# Reading a nanobody interface through its mutants

The target is a YopX protein domain-containing protein from unclassified Ignavibacteria, or possibly one domain of it.

Target sequence: MSTADTKGPFTSIWGTKNNELFLQAKYIESRFGGVWKKEELCPFWMYEITGTNSNNVFSCGDFGIIKHFNGIDWLTFDGLTQKSLYGIYTIYNKIFAVGDRIILIGTNY

Starting nanobody and initial reference, numbered sequentially rather than by an antibody scheme: EVQLQASGGGLVQAGGSLRLSCAASGSFLKLETTAWYRQSPGKERELVAKSYKELTKYADSVKGRFTISNDAAKNTVDLQMNSLKPEDTAVYYCNAIALVVVDGDDDLDDVWGQGTQVTVSS

All structures and binding effects described here were predicted by computer, not measured in a laboratory.

## 1. Ser51Asp/Leu108Val

In the binder's CDR2, Ser51 only grazed target Phe63. In CDR3, Leu108 lay against target Lys26, Leu41 and Pro43, and its backbone hydrogen-bonded to Lys26. Mutating both was predicted to impair binding. No reliable pose emerged, and either the added charge or the shorter hydrophobic side chain could have been responsible.

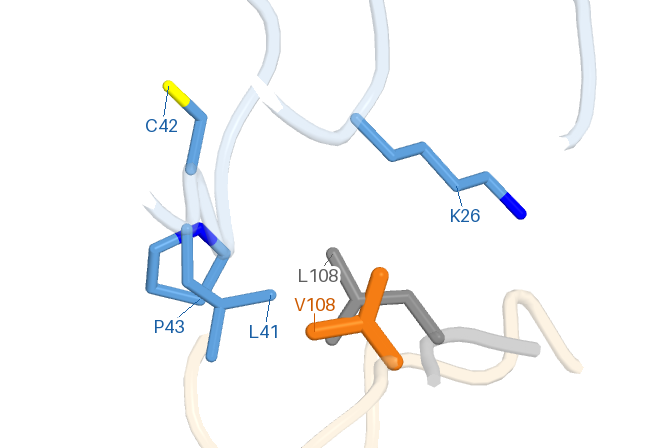
Leu108Val near target Lys26, Leu41 and Pro43, with the old side chain gray, the new one orange and target residues blue. Dashes in these pictures mark polar contacts in a single prediction; only those that persist from model to model count as bonds in the text.

## 2. Leu108Phe

An aromatic ring replaced the binder leucine that rested on target Lys26, Leu41 and Pro43. This mutant was predicted to bind more weakly than the reference. It could not be placed confidently on the target, so there were no contacts to explain the result.

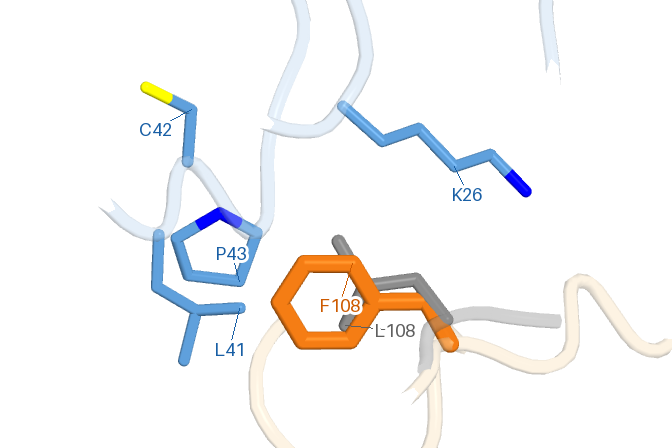
Leu108Phe beside target Lys26, Leu41 and Pro43.

## 3. Leu108Val

The same leucine, on the same patch, became valine, now with binder Ser51 intact. The mutation was predicted to diminish binding, again without a dependable pose. Valine is shorter and branches next to the backbone, so it may have failed to reach across the patch. Asp51 was therefore not needed to account for mutant 1.

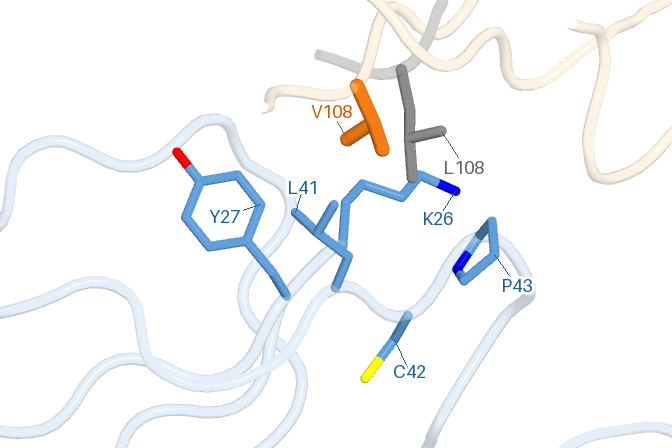
Leu108Val with target Lys26, Tyr27, Leu41 and Pro43.

## 4. Thr33Asn

Thr33, in the binder's CDR1, hydrogen-bonded to the backbone of target Pro43 and touched Phe63. Asparagine here was predicted to impair binding, and its pose was uncertain. Although it can also form hydrogen bonds, its amide may have been poorly positioned for this stretch of target backbone.

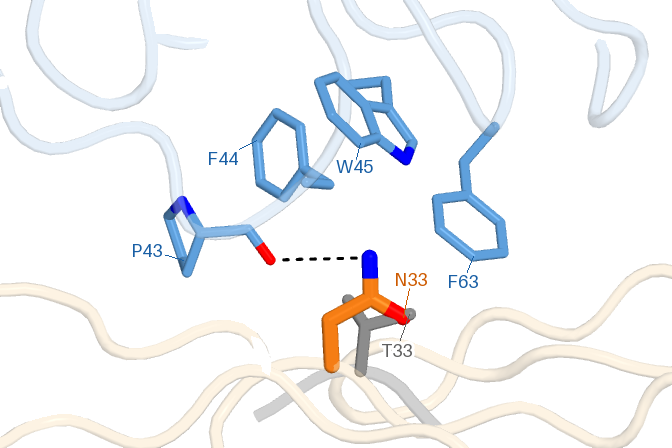
Thr33Asn near target Pro43, Phe44, Trp45 and Phe63.

## 5. Lys57Gln

Binder Lys57, in CDR2, formed a hydrogen bond with Ser84 in a target loop. The glutamine mutant was predicted to bind more tightly and became the reference.

Gln57 kept that bond, lay against target Phe63 and hydrogen-bonded to its backbone. Elsewhere, binder Lys50 packed against target Asp62, and framework Asp60 gained a salt bridge to target Lys83, while the bridge from binder Asp107 to target Lys7 disappeared. A neutral amide, able to both donate and accept hydrogen bonds, probably suited the neighborhood of Lys83 better than another positive charge.

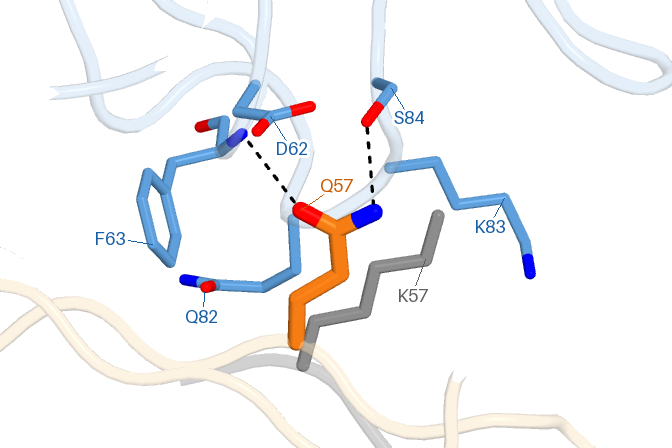
Lys57Gln among target Phe63, Lys83 and Ser84.

## 6. Leu55Tyr

In the reference, CDR2 residue Leu55 contacted target Phe63, Ile65 and Asp78. Tyrosine was predicted to leave binding essentially unchanged and was not kept. It preserved the packing and added a hydrogen bond to Asp78, but binder Thr33 lost touch with Phe63. The gain and loss may have canceled out.

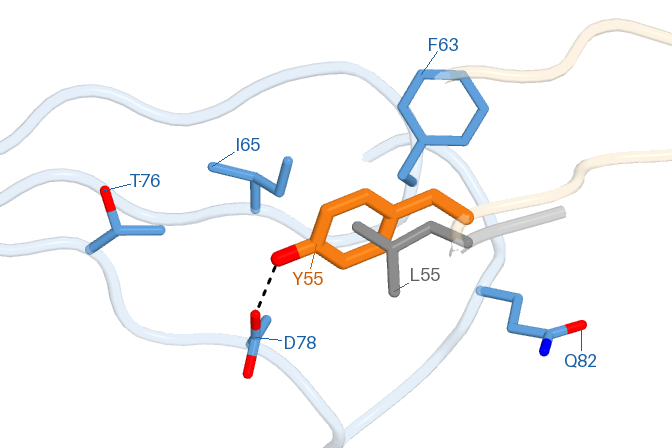
Leu55Tyr beside target Phe63, Ile65 and Asp78.

## 7. Ile97Val

Ile97, in the binder's CDR3, rested on target Pro43. Trimming it to valine made little difference to predicted binding, and the reference stood.

Val97 still reached Pro43, so the extra methyl group seemed dispensable in this setting. Other contacts were traded: binder Tyr52 met target Ile65, and binder Thr56 and Gln57 hydrogen-bonded to target Gln82, while Phe63 lost its contact with binder Thr33 and its backbone bond to Gln57.

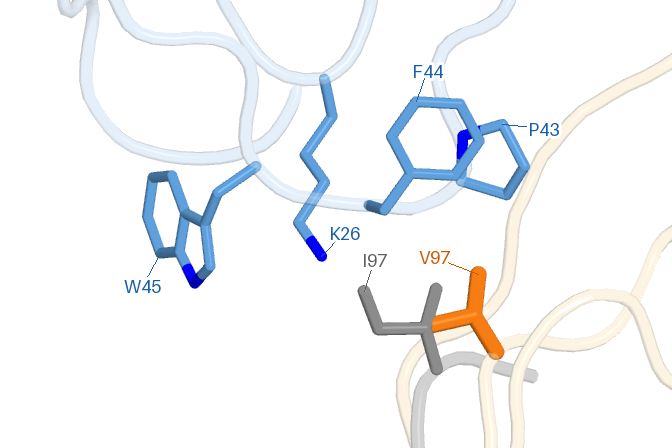
Ile97Val near target Lys26, Pro43, Phe44 and Trp45.

## 8. Leu108Gln

Binder Leu108, still lying on target Lys26, Leu41 and Pro43, was exchanged for a polar residue. Binding was predicted to be weaker. Gln108 touched Lys26 and Leu41 and made a backbone hydrogen bond to Lys26, but neither it nor binder Ile97 contacted Pro43. An amide was probably a poor cover for this largely nonpolar patch.

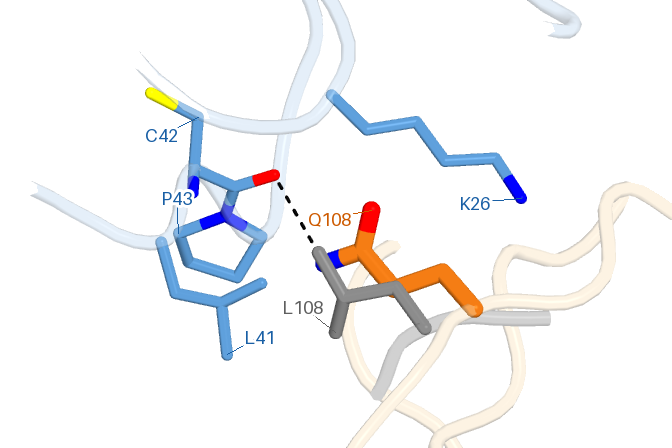
Leu108Gln against target Lys26, Leu41 and Pro43.

## 9. Lys50His

Binder Lys50, in CDR2, formed a salt bridge with Asp62 on a target strand and packed against both Asp62 and Phe63. Histidine was predicted to impair binding severely, and no credible pose was found. Being shorter and mostly uncharged at neutral pH, it probably could not sustain the salt bridge.

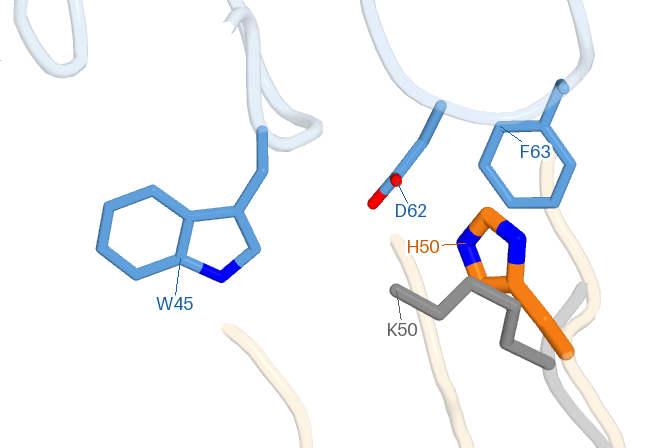
Lys50His, laid onto the earlier design's pose, near target Trp45, Asp62 and Phe63.

## 10. Leu55Tyr/Leu108Phe

Both binder leucines became aromatic: Leu55, which touched target Phe63, Ile65 and Asp78, and Leu108, which touched target Lys26, Leu41 and Pro43. Together the mutations were predicted to boost binding, and both joined Gln57 in the new reference.

Tyr55 again added a hydrogen bond to Asp78, while Phe108 covered the old patch and extended to target Tyr27. Binder Ile97 shifted from Pro43 to target Lys26 and Trp45, and binder Thr33 left Phe63. Broader packing may explain the gain. However, Tyr55 alone had been neutral, and Phe108 had been unfavorable in the starting design, so the benefit seemed to depend on context. Whether Phe108 needed Tyr55, Gln57 or both remained unresolved.

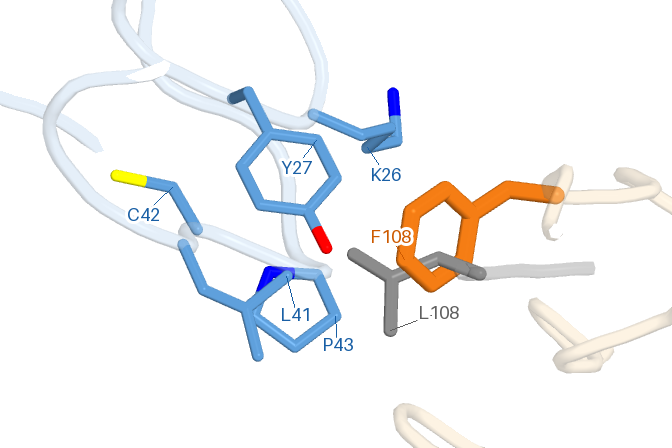
Leu108Phe with target Lys26, Tyr27, Leu41 and Pro43.

## 11. Ile97Val

Binder Ile97 now sat against target Lys26, Phe44 and Trp45. In this setting, valine was predicted to diminish binding, so isoleucine stayed. Val97 touched Lys26 and Pro43 but neither aromatic residue. The methyl group that was dispensable in mutant 7 apparently mattered once the side chain had these rings to reach.

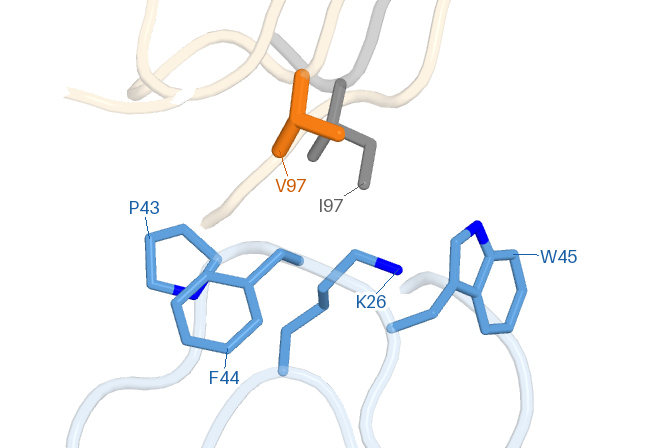
Ile97Val beside target Lys26, Pro43, Phe44 and Trp45.

## 12. Thr33Glu

Binder Thr33 retained its hydrogen bond to the backbone of target Pro43. Glutamate was predicted to improve binding, and this mutant became the reference.

Glu33 packed against target Phe44 and Phe63 and hydrogen-bonded to the backbone of Trp45. Binder Lys50 also gained a hydrogen bond to target Tyr47, and binder Asp110 came to rest on Trp45. The longer side chain probably reached partners that threonine and asparagine could not. It did bring a negative charge close to target Asp62, a repulsion that Lys50 may have softened.

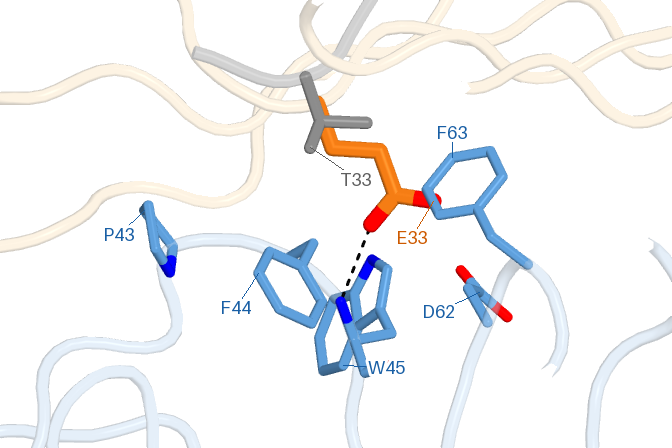
Thr33Glu among target Phe44, Trp45, Asp62 and Phe63.

## 13. Tyr52His/Asp110Val

In the binder, Tyr52 of CDR2 lay on target Pro43, Phe44 and Phe63, and Asp110 of CDR3 touched target Trp45. The double mutant was predicted to bind far more weakly. Both new residues kept those partners, although binder Asp107 lost target Lys7 and binder Phe108 lost target Tyr27. These modest changes did not explain so large a drop, and neither mutation was tested alone.

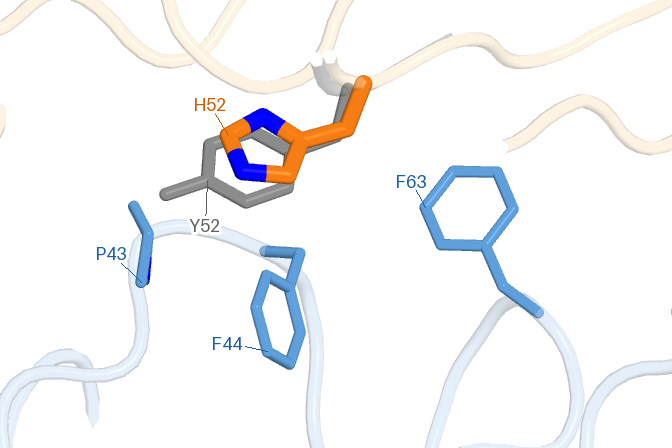
Tyr52His near target Pro43, Phe44 and Phe63.

## 14. Ile97Leu

Binder Ile97, against target Lys26, Phe44 and Trp45, was replaced by its isomer. Leucine was predicted to impair binding. It kept the aromatic contacts but lost Lys26, and binder Phe108 parted from target Tyr27. A new bond between the backbones of binder Glu33 and target Pro43 did not make up the difference. With size unchanged, the branching of the side chain probably mattered.

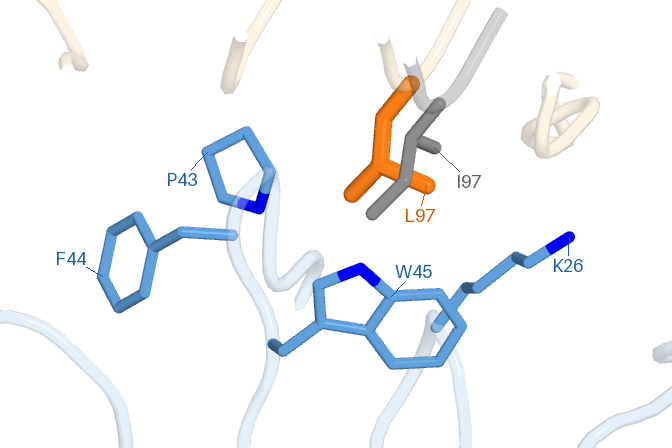
Ile97Leu with target Lys26, Phe44 and Trp45.

## 15. Ser51Arg/Tyr52Asn

These neighboring binder residues had unequal roles: Ser51 just brushed target Phe63, whereas Tyr52 packed against Pro43, Phe44 and Phe63. The pair of mutations was predicted to diminish binding sharply, leaving no trustworthy pose. Losing the ring could have removed important packing, or the bulky arginine could have disturbed CDR2; their effects could not be separated.

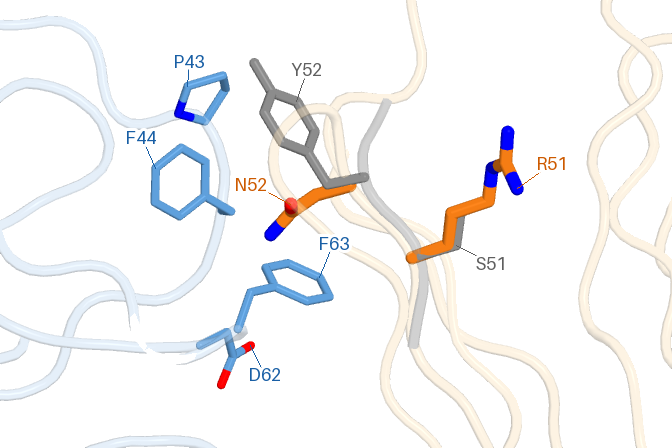
Ser51Arg/Tyr52Asn, laid onto the earlier design's pose, near target Pro43, Phe44, Asp62 and Phe63.

## 16. Tyr52Trp

A larger ring system replaced binder Tyr52 on target Pro43, Phe44 and Phe63. The mutant was predicted to bind about as well as the reference, which was retained. Trp52 had the same partners, suggesting that the site accepted either large aromatic residue but offered nothing for extra bulk.

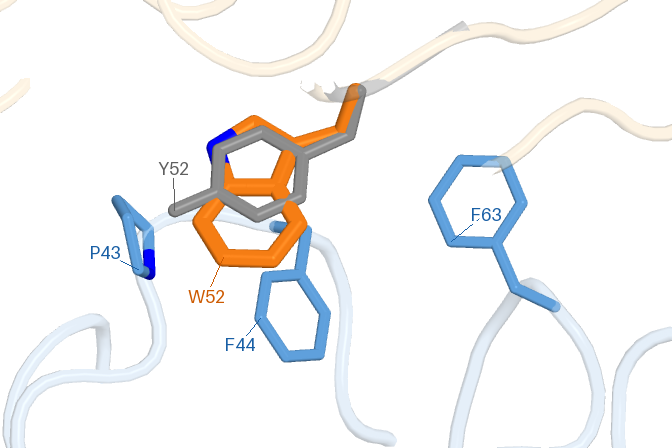
Tyr52Trp against target Pro43, Phe44 and Phe63.

## 17. Ile97Ser

A small polar residue took the place of binder Ile97 beside target Lys26, Phe44 and Trp45. The result was predicted to bind more weakly. Ser97 hydrogen-bonded to Lys26 but gave up the packing, and an exposed hydrogen bond was probably worth less than hydrophobic contact with the rings.

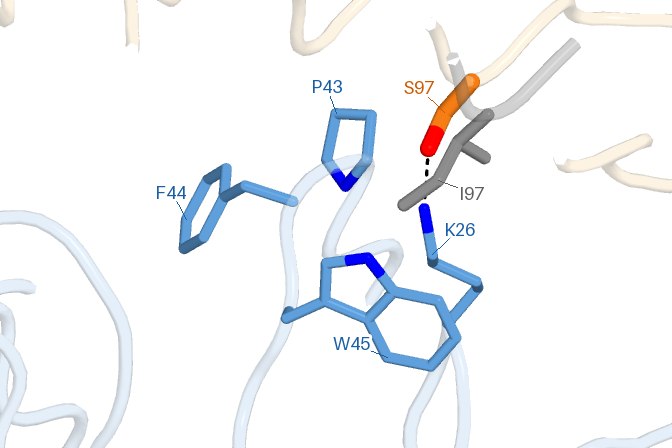
Ile97Ser near target Lys26, Phe44 and Trp45.

## 18. Glu33Thr/Gln57Lys

Two binder positions returned to their starting residues. Glu33 had touched target Phe44 and Phe63 and bonded to the Trp45 backbone; Gln57 had touched target Phe63, Lys83 and Ser84, hydrogen-bonding to Ser84 and the Phe63 backbone. The reversal was predicted to impair binding greatly, and the pose became unreliable. This agreed with the separate gains in mutants 5 and 12, though each reversal's share was unknown.

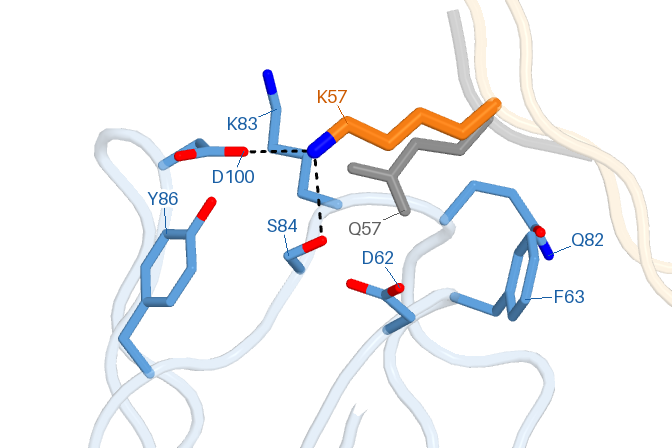
Gln57Lys among target Phe63, Lys83 and Ser84.

## 19. Ile97Pro

Proline replaced binder Ile97, the residue contacting target Lys26, Phe44 and Trp45. It was predicted to diminish binding drastically, with no convincing placement on the target. Proline restricts the backbone and lacks an amide hydrogen, so it may have distorted the base of CDR3 as well as removing packing.

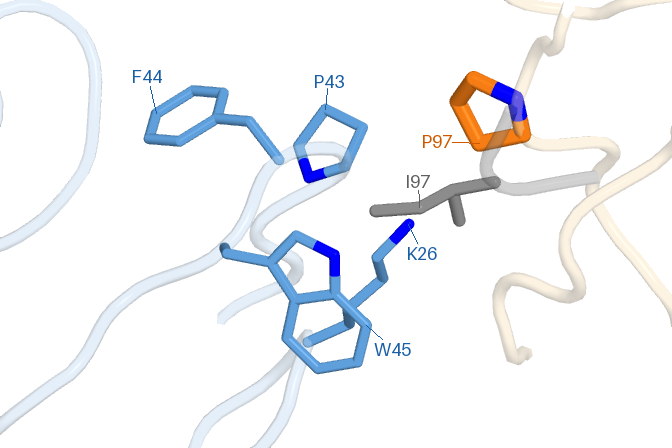
Ile97Pro beside target Lys26, Phe44 and Trp45.

## The resulting design

The best design was mutant 12, which carried Thr33Glu/Leu55Tyr/Lys57Gln/Leu108Phe relative to the start. It was predicted to bind far more tightly than the starting nanobody, although its modelled interface was only moderately confident.

Final sequence: EVQLQASGGGLVQAGGSLRLSCAASGSFLKLEETAWYRQSPGKERELVAKSYKEYTQYADSVKGRFTISNDAAKNTVDLQMNSLKPEDTAVYYCNAIALVVVDGDDDFDDVWGQGTQVTVSS

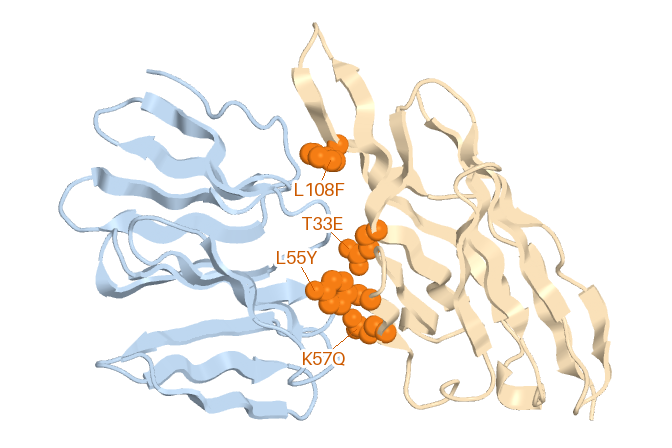
The whole final complex, with the target pale blue, the binder pale orange and the side chains that differ from the start as orange spheres.

## What this target wants from a binder

The predictions favored nonpolar cover for the target's Pro43, Phe44, Trp45 and Phe63. Binder position 52 did well with tyrosine or tryptophan, and position 97 preferred isoleucine in the final setting. Phenylalanine at binder position 108 spanned target Lys26, Tyr27, Leu41 and Pro43, but was favored only in the company of binder Tyr55 and Gln57. Tyr55 itself joined packing on target Phe63 and Ile65 with a hydrogen bond to Asp78.

Among the binder's polar residues, the predictions favored Lys50 paired with target Asp62, Glu33 reaching the target's Trp45 backbone, and neutral Gln57 linking target Ser84 and the Phe63 backbone. Salt bridges from binder Asp60 to target Lys83 and from binder Asp105 to target Lys38 were also present, but were never tested by mutation.

In the binder, the predictions argued against histidine at 50, asparagine at 33, valine or glutamine at 108, and shortening, rebranching or proline at 97. Histidine or asparagine at 52 was suspect too, though seen only in double mutants. Above all, they disfavored giving up hydrophobic packing for a new hydrogen bond.